A binder to this bacterial HIT family protein has to match a chemically mixed site. Greasy side chains lie among histidines and acidic residues, and much of the surface is made of loops. The problem is to cover the nonpolar parts without stripping water from polar groups that then find no partner.

Target sequence: MNDCIFCRIASGSVDPDLTVYEDAHVFIQISLHQKTGNRGHLLVIPKQHVANLFESPDELDAPLFSAIRRASTAVKKAFAADGIQIRQNNEAAAGQDVFHLHFHVIPRYHEDAFDRSHYELVPEEDRRNLADRINGHIH

Starting design, an 86-residue helical minibinder: MTEKEKLKEILKALLESLEKEIYQPPTKETGLYYIEKAKELLSEEEMREFLKKLKALYEKAKEIYPDYFSYGGGKEVIKAINEALQ

Folding the sequences together gives this model.
Amino acid sequence: MNDCIFCRIASGSVDPDLTVYEDAHVFIQISLHQKTGNRGHLLVIPKQHVANLFESPDELDAPLFSAIRRASTAVKKAFAADGIQIRQNNEAAAGQDVFHLHFHVIPRYHEDAFDRSHYELVPEEDRRNLADRINGHIH
Amino acid sequence: MTEKEKLKEILKALLESLEKEIYQPPTKETGLYYIEKAKELLSEEEMREFLKKLKALYEKAKEIYPDYFSYGGGKEVIKAINEALQ
Repeated sequence: MNDCIFCRIASGSVDPDLTVYEDAHVFIQISLHQKTGNRGHLLVIPKQHVANLFESPDELDAPLFSAIRRASTAVKKAFAADGIQIRQNNEAAAGQDVFHLHFHVIPRYHEDAFDRSHYELVPEEDRRNLADRINGHIH
Repeated sequence: MTEKEKLKEILKALLESLEKEIYQPPTKETGLYYIEKAKELLSEEEMREFLKKLKALYEKAKEIYPDYFSYGGGKEVIKAINEALQ
């Protein structure tokens, strides 16, 4: 839909300066908002517009899971993460605020402050630096 | 970088994302946090300017991505900005 930011990115009508991987089915982008101690937070997003997990067709299962593994592996290596958190929300009650299926891939560290930190917009220079580090590990 | 300088850089980054039409204003929790920090770290004049610009970003998101605005708590953030500006 034209009021969906992820659809605009997938179609190329919005600058994909955040995209670190793309194939026929999915794209992986740097999250605009990240917690300061957990930089390297990626989003794995199908190009096809589906609102949530329940609307996702079976043919997206393998491309999405493969992309989630690719993103997780890249982030773990690039940022020396102690662990990887994967989060996906379905519907407003569960915290969904963009109604296009997307998976958060978040680097975690032993005793990090993630749960008591705030999300912040990542400045453009920092996003380019993050992209450079991730690109070395995601292809 | 001081906390005040960081806050100003965040606003600059939000305005740049608007110009590139990659609008993702902060979520409700983060938006309310920025209001609190502007009140804490900025002079009255600077705070008012910051909050007016932050409000404009939410108003633009409401126009372009109404579902994101609604379910991301944009209404509540705008209300809090208006209260702080009174």

All the complexes here were modelled, and all the binding outcomes were predicted from them rather than measured. Each mutant was built on the running best and compared with it.

## Mutant 1: E9K/Y68G/Y71Q

Here is what E9K/Y68G/Y71Q did to the starting binder: it lowered predicted affinity. In binder helix 4, Tyr68 had rested on target Asp97 and Val98, and Tyr71 on target Ala92, Asp97 and Phe99. Binder Glu9 had no steady partner. The mutant could not be placed reliably on the target. Removing both rings plausibly uncovered that patch, although the mutations were not tested separately. None was kept.

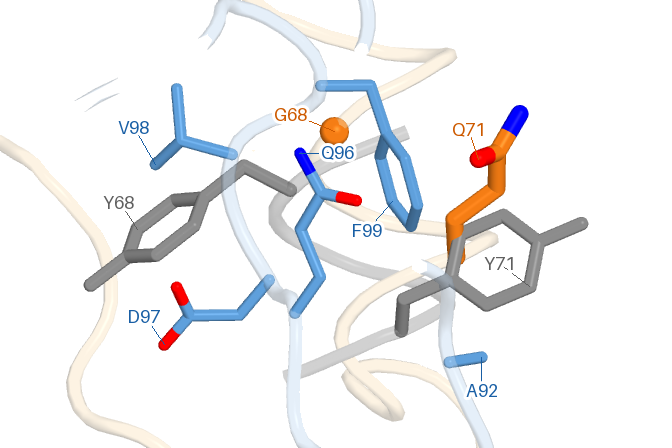
Y71Q and Y68G near target Ala92, Asp97, Val98 and Phe99, with old side chains in gray, new ones in orange and target residues in blue. Each close-up shows one of several predicted models, with close polar atoms joined by dashes; some don't hold up in repeat predictions, and the text doesn't count them.

## Mutant 2: K20N/Y23F/I64Y

K20N/Y23F/I64Y was a large loss for predicted binding. Binder Lys20, in helix 1, had formed a salt bridge with target Glu124, which neutral asparagine cannot reproduce. Binder Tyr23 had only grazed target Ile5, as binder Ile64 had target Asp3 and Arg8. The lost charge is one possible cause, but there was no trustworthy complex in which to check it.

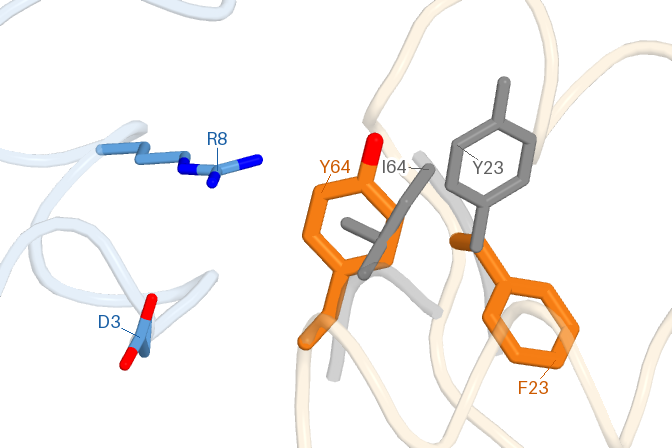
I64Y and Y23F, shown with target Asp3 and Arg8.

## Mutant 3: G31A/Y65H

Mutant G31A/Y65H led to a large predicted affinity loss and an uncertain binding geometry. The binder's loop residue Tyr65 had lain against target Asp3, Ile5 and Arg8, and the smaller histidine may have supported that arrangement poorly. Binder Gly31 had no stable target contact, but an added methyl group there could have disturbed the packing of helix 2.

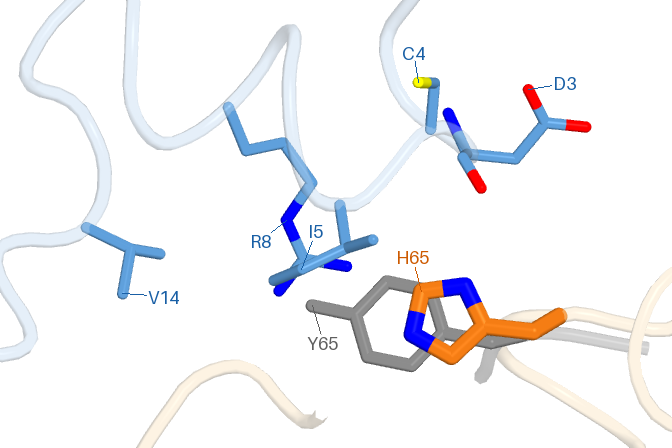
Y65H beside target Asp3, Ile5 and Arg8.

## Mutant 4: P26Y/I64Q/D67K

P26Y/I64Q/D67K sharply lowered this binder's predicted affinity. Binder Asp67, in helix 4, had touched target Phe99 and sat near the like-charged target Asp3, so lysine looked complementary on paper. However, the mutant also replaced binder Pro26, which had leaned on target His33, and the peripheral Ile64. No dependable pose emerged, and any benefit from the charge reversal was hidden.

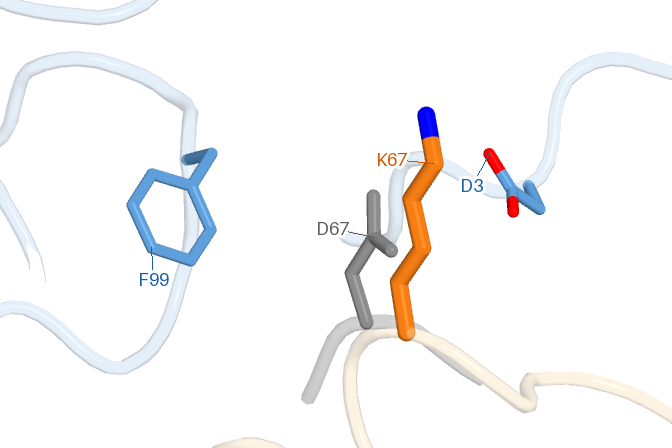
D67K with target Asp3 and Phe99.

## Mutant 5: P25F/Y33F/Y68F

P25F/Y33F/Y68F was a loss for predicted binding, with the new contacts unresolved. Binder Tyr33, against target His118, and binder Tyr68, against target Asp97 and Val98, each gave up only a hydroxyl. Binder Pro25 had merely brushed target His33, but proline restricts the backbone, so replacing it may have changed the shape of its loop.

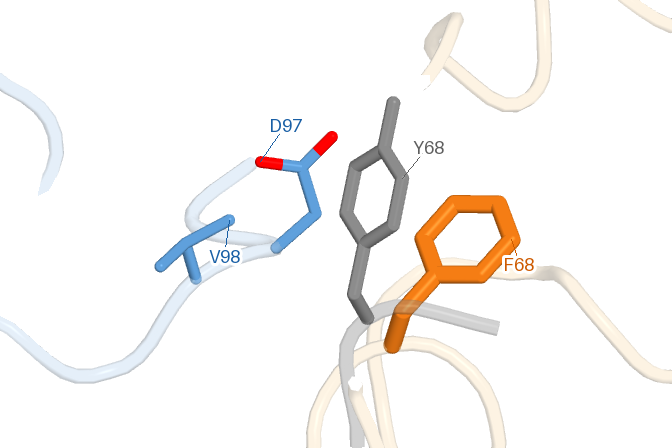
Y68F next to target Asp97 and Val98.

## Mutant 6: I22L

Mutant I22L gave a predicted affinity loss. Ile22, in the binder loop after helix 1, had contacted target Val14, whereas the leucine version found no convincing placement. These side chains are equally large but branch at different carbons. This isolated mutation suggests that shape mattered here as well as hydrophobicity.

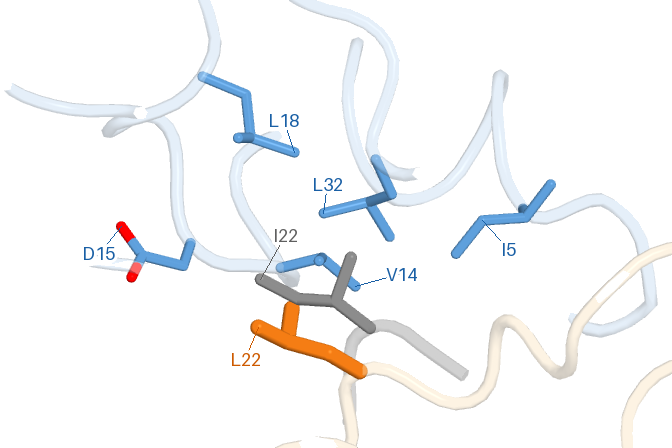
I22L among target Ile5, Val14, Leu18 and Leu32.

## Mutant 7: K4L/I22K/Y71E

The effect of K4L/I22K/Y71E was to lower predicted affinity. Binder Lys4 had made no lasting target contact. The other mutations put a charge where binder Ile22 had met target Val14, and an acid where binder Tyr71 had met target Ala92, Asp97 and Phe99. Both seem poor chemical matches, though the modelled complex was too uncertain to confirm it. The starting design remained the running best.

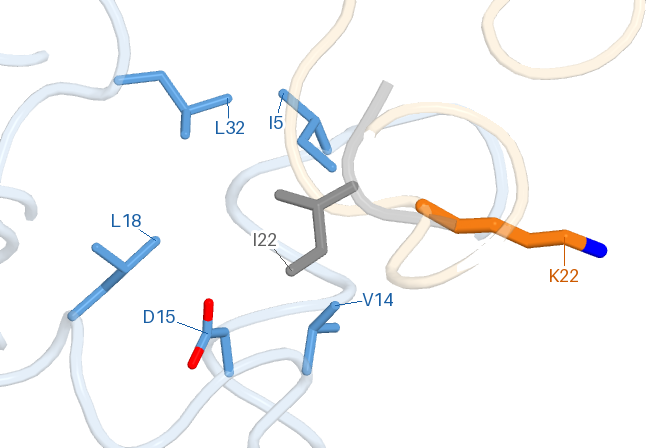
I22K with target Ile5, Val14, Asp15 and Leu18.

## Mutant 8: P26N/Y65I/P66N

P26N/Y65I/P66N was a gain for predicted binding. Binder Asn26 kept proline's contact with target His33, reached target Tyr119 and made a backbone hydrogen bond to target Asp97. Unlike proline, asparagine has a backbone NH to donate, which may have helped. Binder Ile65 retained only a light touch on target Asp3, and binder Asn66 had no steady partner.

The whole pose shifted too. Binder Lys20 and Glu21 gained backbone hydrogen bonds to target Arg8, and binder Gln24 bonded to target Gln29. Binder Glu16 escaped the like charge of target Glu124. In exchange, binder Lys6 lost its salt bridge to target Glu120, and binder Ile22 left target Val14. No single mutation can take the credit, and all three entered the running best.

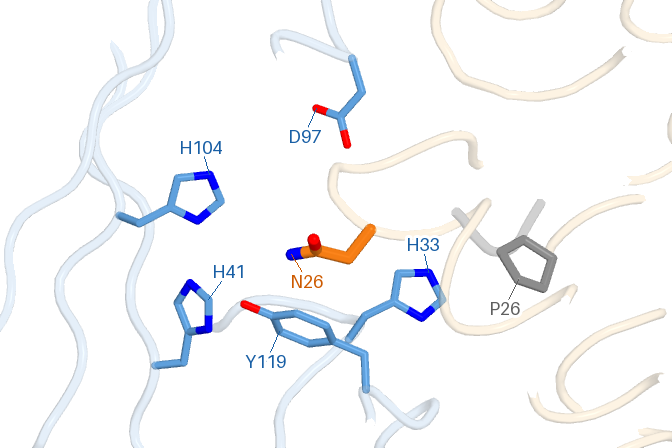
P26N near target His33, Asp97 and Tyr119, with the old binder laid onto the new pose.

## Mutant 9: E29D/I64V/Y68W

Mutant E29D/I64V/Y68W brought a predicted affinity gain. In binder helix 2, Glu29 had sat close to target Asp97. The shorter Asp29 stayed against target Tyr119 without that close approach, perhaps easing repulsion. Binder Val64 still only skimmed target Asp3, and binder Trp68 spread a faint contact from target Asp97 to Val98 and Phe99. These small differences explain the gain only in part. All three mutations were carried forward.

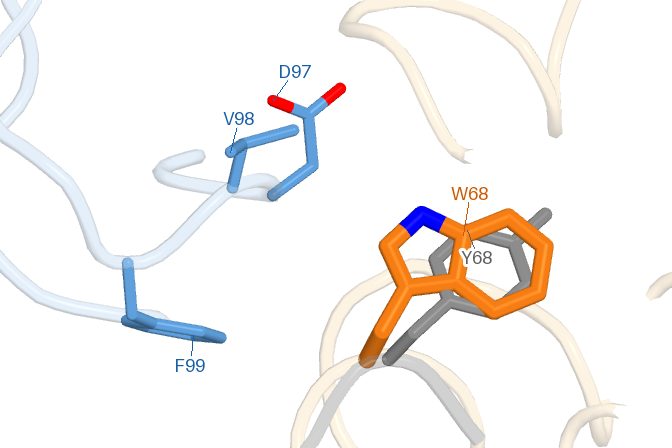
Y68W alongside target Asp97, Val98 and Phe99.

## Mutant 10: Y34N/V64F/Y71K

Y34N/V64F/Y71K greatly lowered predicted affinity and left the pose in doubt. Tyr34 of binder helix 2 had lain on target Glu120 and hydrogen-bonded to the backbone of target Leu121, a reach that asparagine probably lacks. Binder position 71 lost its ring against target Ala92 and Phe99, while the marginal position 64 gained bulk. The running best was unchanged.

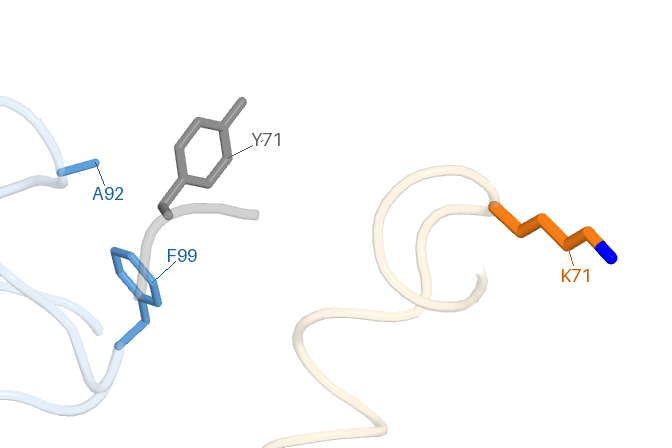
Y71K near target Ala92 and Phe99, with the mutant laid onto the earlier design's pose.

## Mutant 11: A13K/N26G/I65F

A13K/N26G/I65F was a heavy loss for predicted binding. Binder Gly26 kept the backbone hydrogen bond to target Asp97 but no longer covered target His33 and Tyr119. Binder Phe65 extended its contact from target Asp3 to Cys4, Ile5 and Arg8, and binder Lys13, like the alanine before it, hardly met target Leu121.

Elsewhere, binder Trp68 settled on target Asp97, and binder Glu21 gained a salt bridge to target Arg8. Yet binder Lys20 and Glu21 lost their backbone bonds to that arginine, and binder Ile22 came off target Ile5. The added contacts apparently did not repay a less well seated loop, and the mutant was dropped.

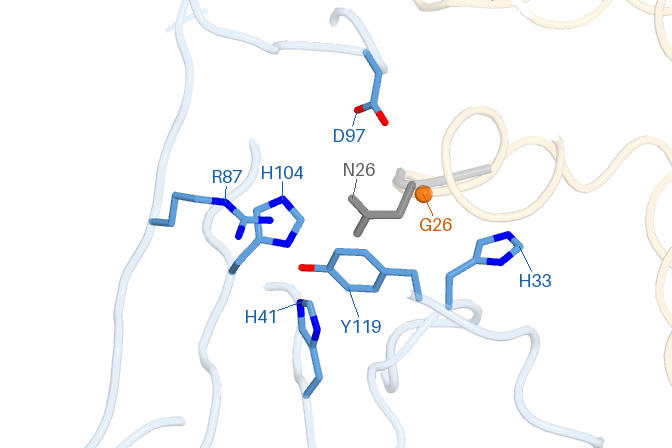
N26G with target His33, Asp97 and Tyr119.

## Mutant 12: Q24T

Mutant Q24T produced a predicted affinity gain. Binder Gln24 had been lying against target Leu32, while Thr24 met target Ile5 instead. Threonine is short and branched, so it may have offered a better nonpolar fit while limiting the loop's flexibility. The gain belonged to this mutation alone, and it joined the running best.

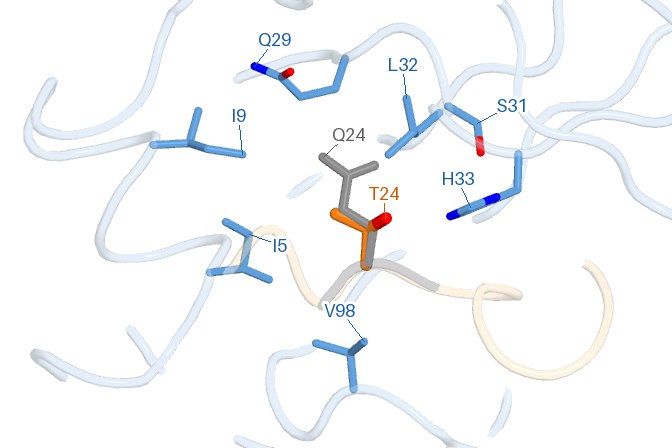
Q24T among target Ile5, Gln29, Leu32 and His33.

## Mutant 13: Y23S/N26D

Here is what Y23S/N26D did: it lowered predicted affinity steeply. Binder Asn26 had bonded through its backbone to target Asp97, so aspartate would bring a negative charge near that acid. Repulsion is a reasonable inference, but the mutant had no well-defined pose. Binder Tyr23, although only in glancing contact with target Ile5 and Val98, may also have supported the loop.

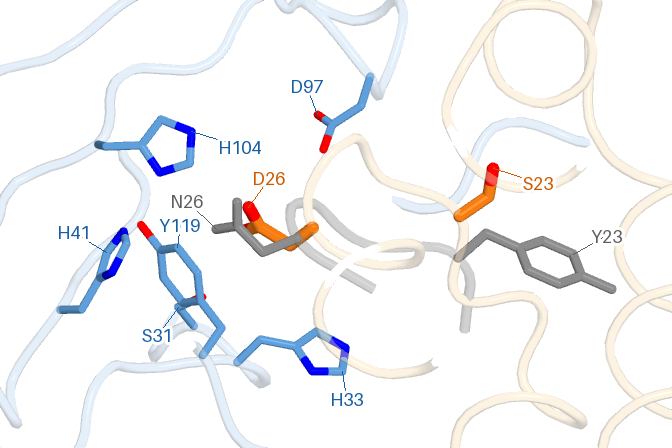
N26D and Y23S near target His33, Asp97 and Tyr119, with the mutant laid onto the earlier design's pose.

## Mutant 14: P25Y/T30K/Y71T

P25Y/T30K/Y71T was a large loss for predicted binding. By now binder Pro25 nestled among target Phe6, Leu43, Val98, His102 and His104, a pocket probably too tight for tyrosine. Binder Thr30 had hydrogen-bonded to target His33 and touched target Leu121, and binder Tyr71 had rested on target Ala92. With all these changed and no credible complex, the blame could not be divided.

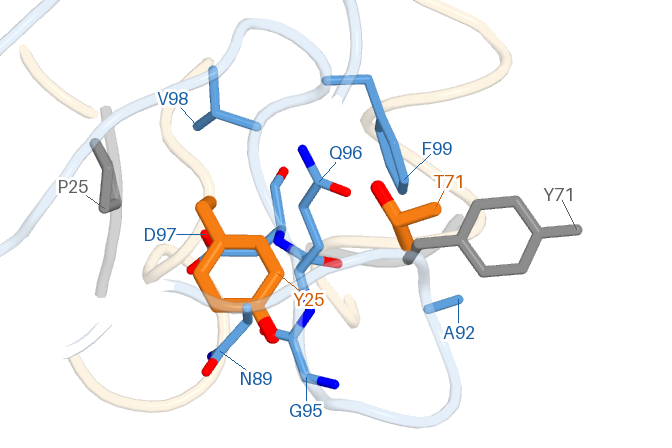
P25Y and Y71T near target Ala92, Val98 and Phe99, with the mutant laid onto the earlier design's pose.

## Mutant 15: N26S/Y33N

Mutant N26S/Y33N showed a large predicted affinity loss and could not be positioned with confidence. Both mutations shortened interface side chains: binder Asn26 had covered target His33 and Tyr119, and binder Tyr33 had lain on target His118. Lost packing is a likely explanation. Mutant 12 stayed the running best.

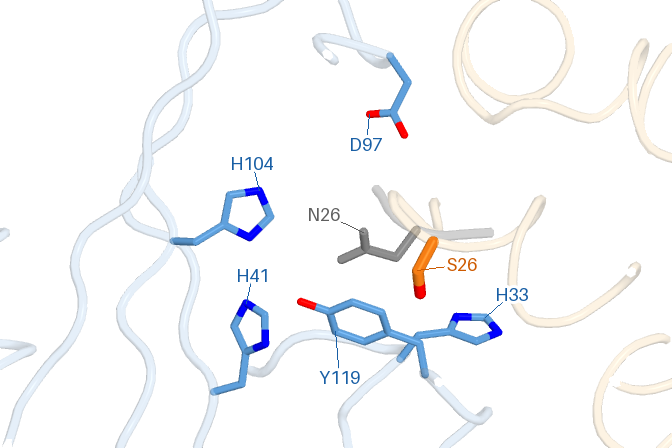
N26S beside target His33, Asp97 and Tyr119.

## Mutant 16: L14Y/Y71H

L14Y/Y71H raised this binder's predicted affinity. In binder helix 1, Leu14 had contacted target Leu121, whereas the longer Tyr14 reached target His33. Binder His71 kept the contact with target Ala92 and regained target Phe99. Binder Ile10 also picked up target Pro123, although binder Asp29 came close to the like-charged target Asp97. The added packing presumably outweighed that repulsion, and both mutations were kept.

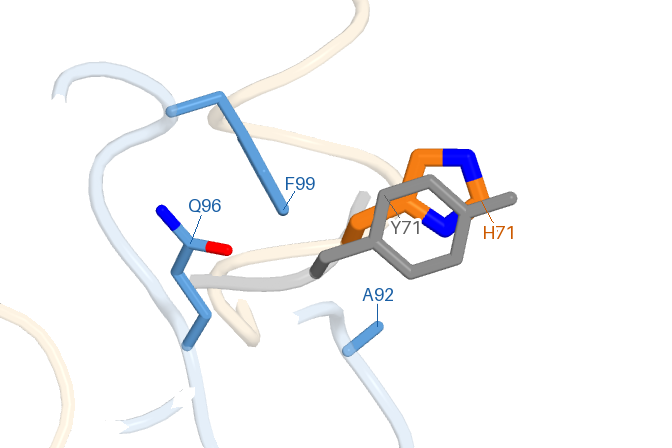
Y71H with target Ala92, Gln96 and Phe99.

## The resulting design

The overall best was mutant 16, carrying L14Y/Q24T/P26N/E29D/I64V/Y65I/P66N/Y68W/Y71H. It was predicted to bind far better than the starting design, and its interface was modelled with confidence.

Final sequence: MTEKEKLKEILKAYLESLEKEIYTPNTKDTGLYYIEKAKELLSEEEMREFLKKLKALYEKAKEVINDWFSHGGGKEVIKAINEALQ

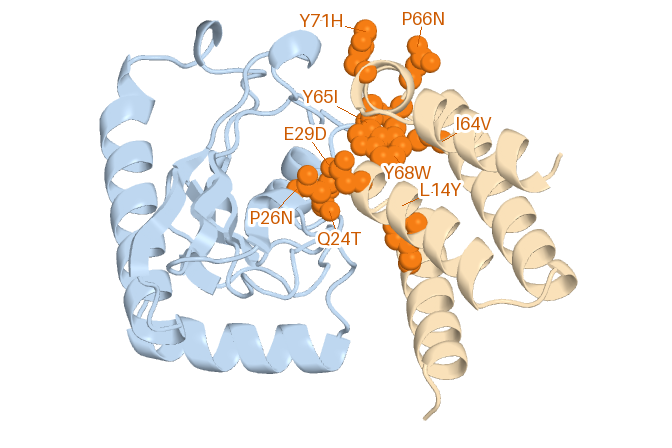
The whole final complex, with the target in pale blue, the binder in pale orange and the side chains that differ from the start as orange spheres.

## What this target wants

The predictions favored an interface centered on the binder loop after helix 1. Its Glu21 made a backbone bond to target Arg8, its branched Ile22 and Thr24 met target Ile5, and its compact Pro25 filled the pocket around target Phe6 and His104. At binder position 26 they favored neutral asparagine, which combined packing on target His33 and Tyr119 with a backbone bond to target Asp97.

The binder's helices supplied the support. Thr27 and Thr30 offered hydrogen bonds, and Tyr14 a ring, to target His33. Binder Ile10, Tyr33 and Tyr34 provided nonpolar and aromatic cover along the target loop from His118 to Pro123. At binder position 71, a histidine or tyrosine ring suited target Ala92 and Phe99.

On the binder, the predictions argued against leucine or lysine at 22, aromatic bulk at 25, a smaller or acidic residue at 26, lysine at 30, and removing the rings at 33, 34 or 71. Apart from I22L and Q24T, the mutations came in groups, so most of these preferences remain inferences.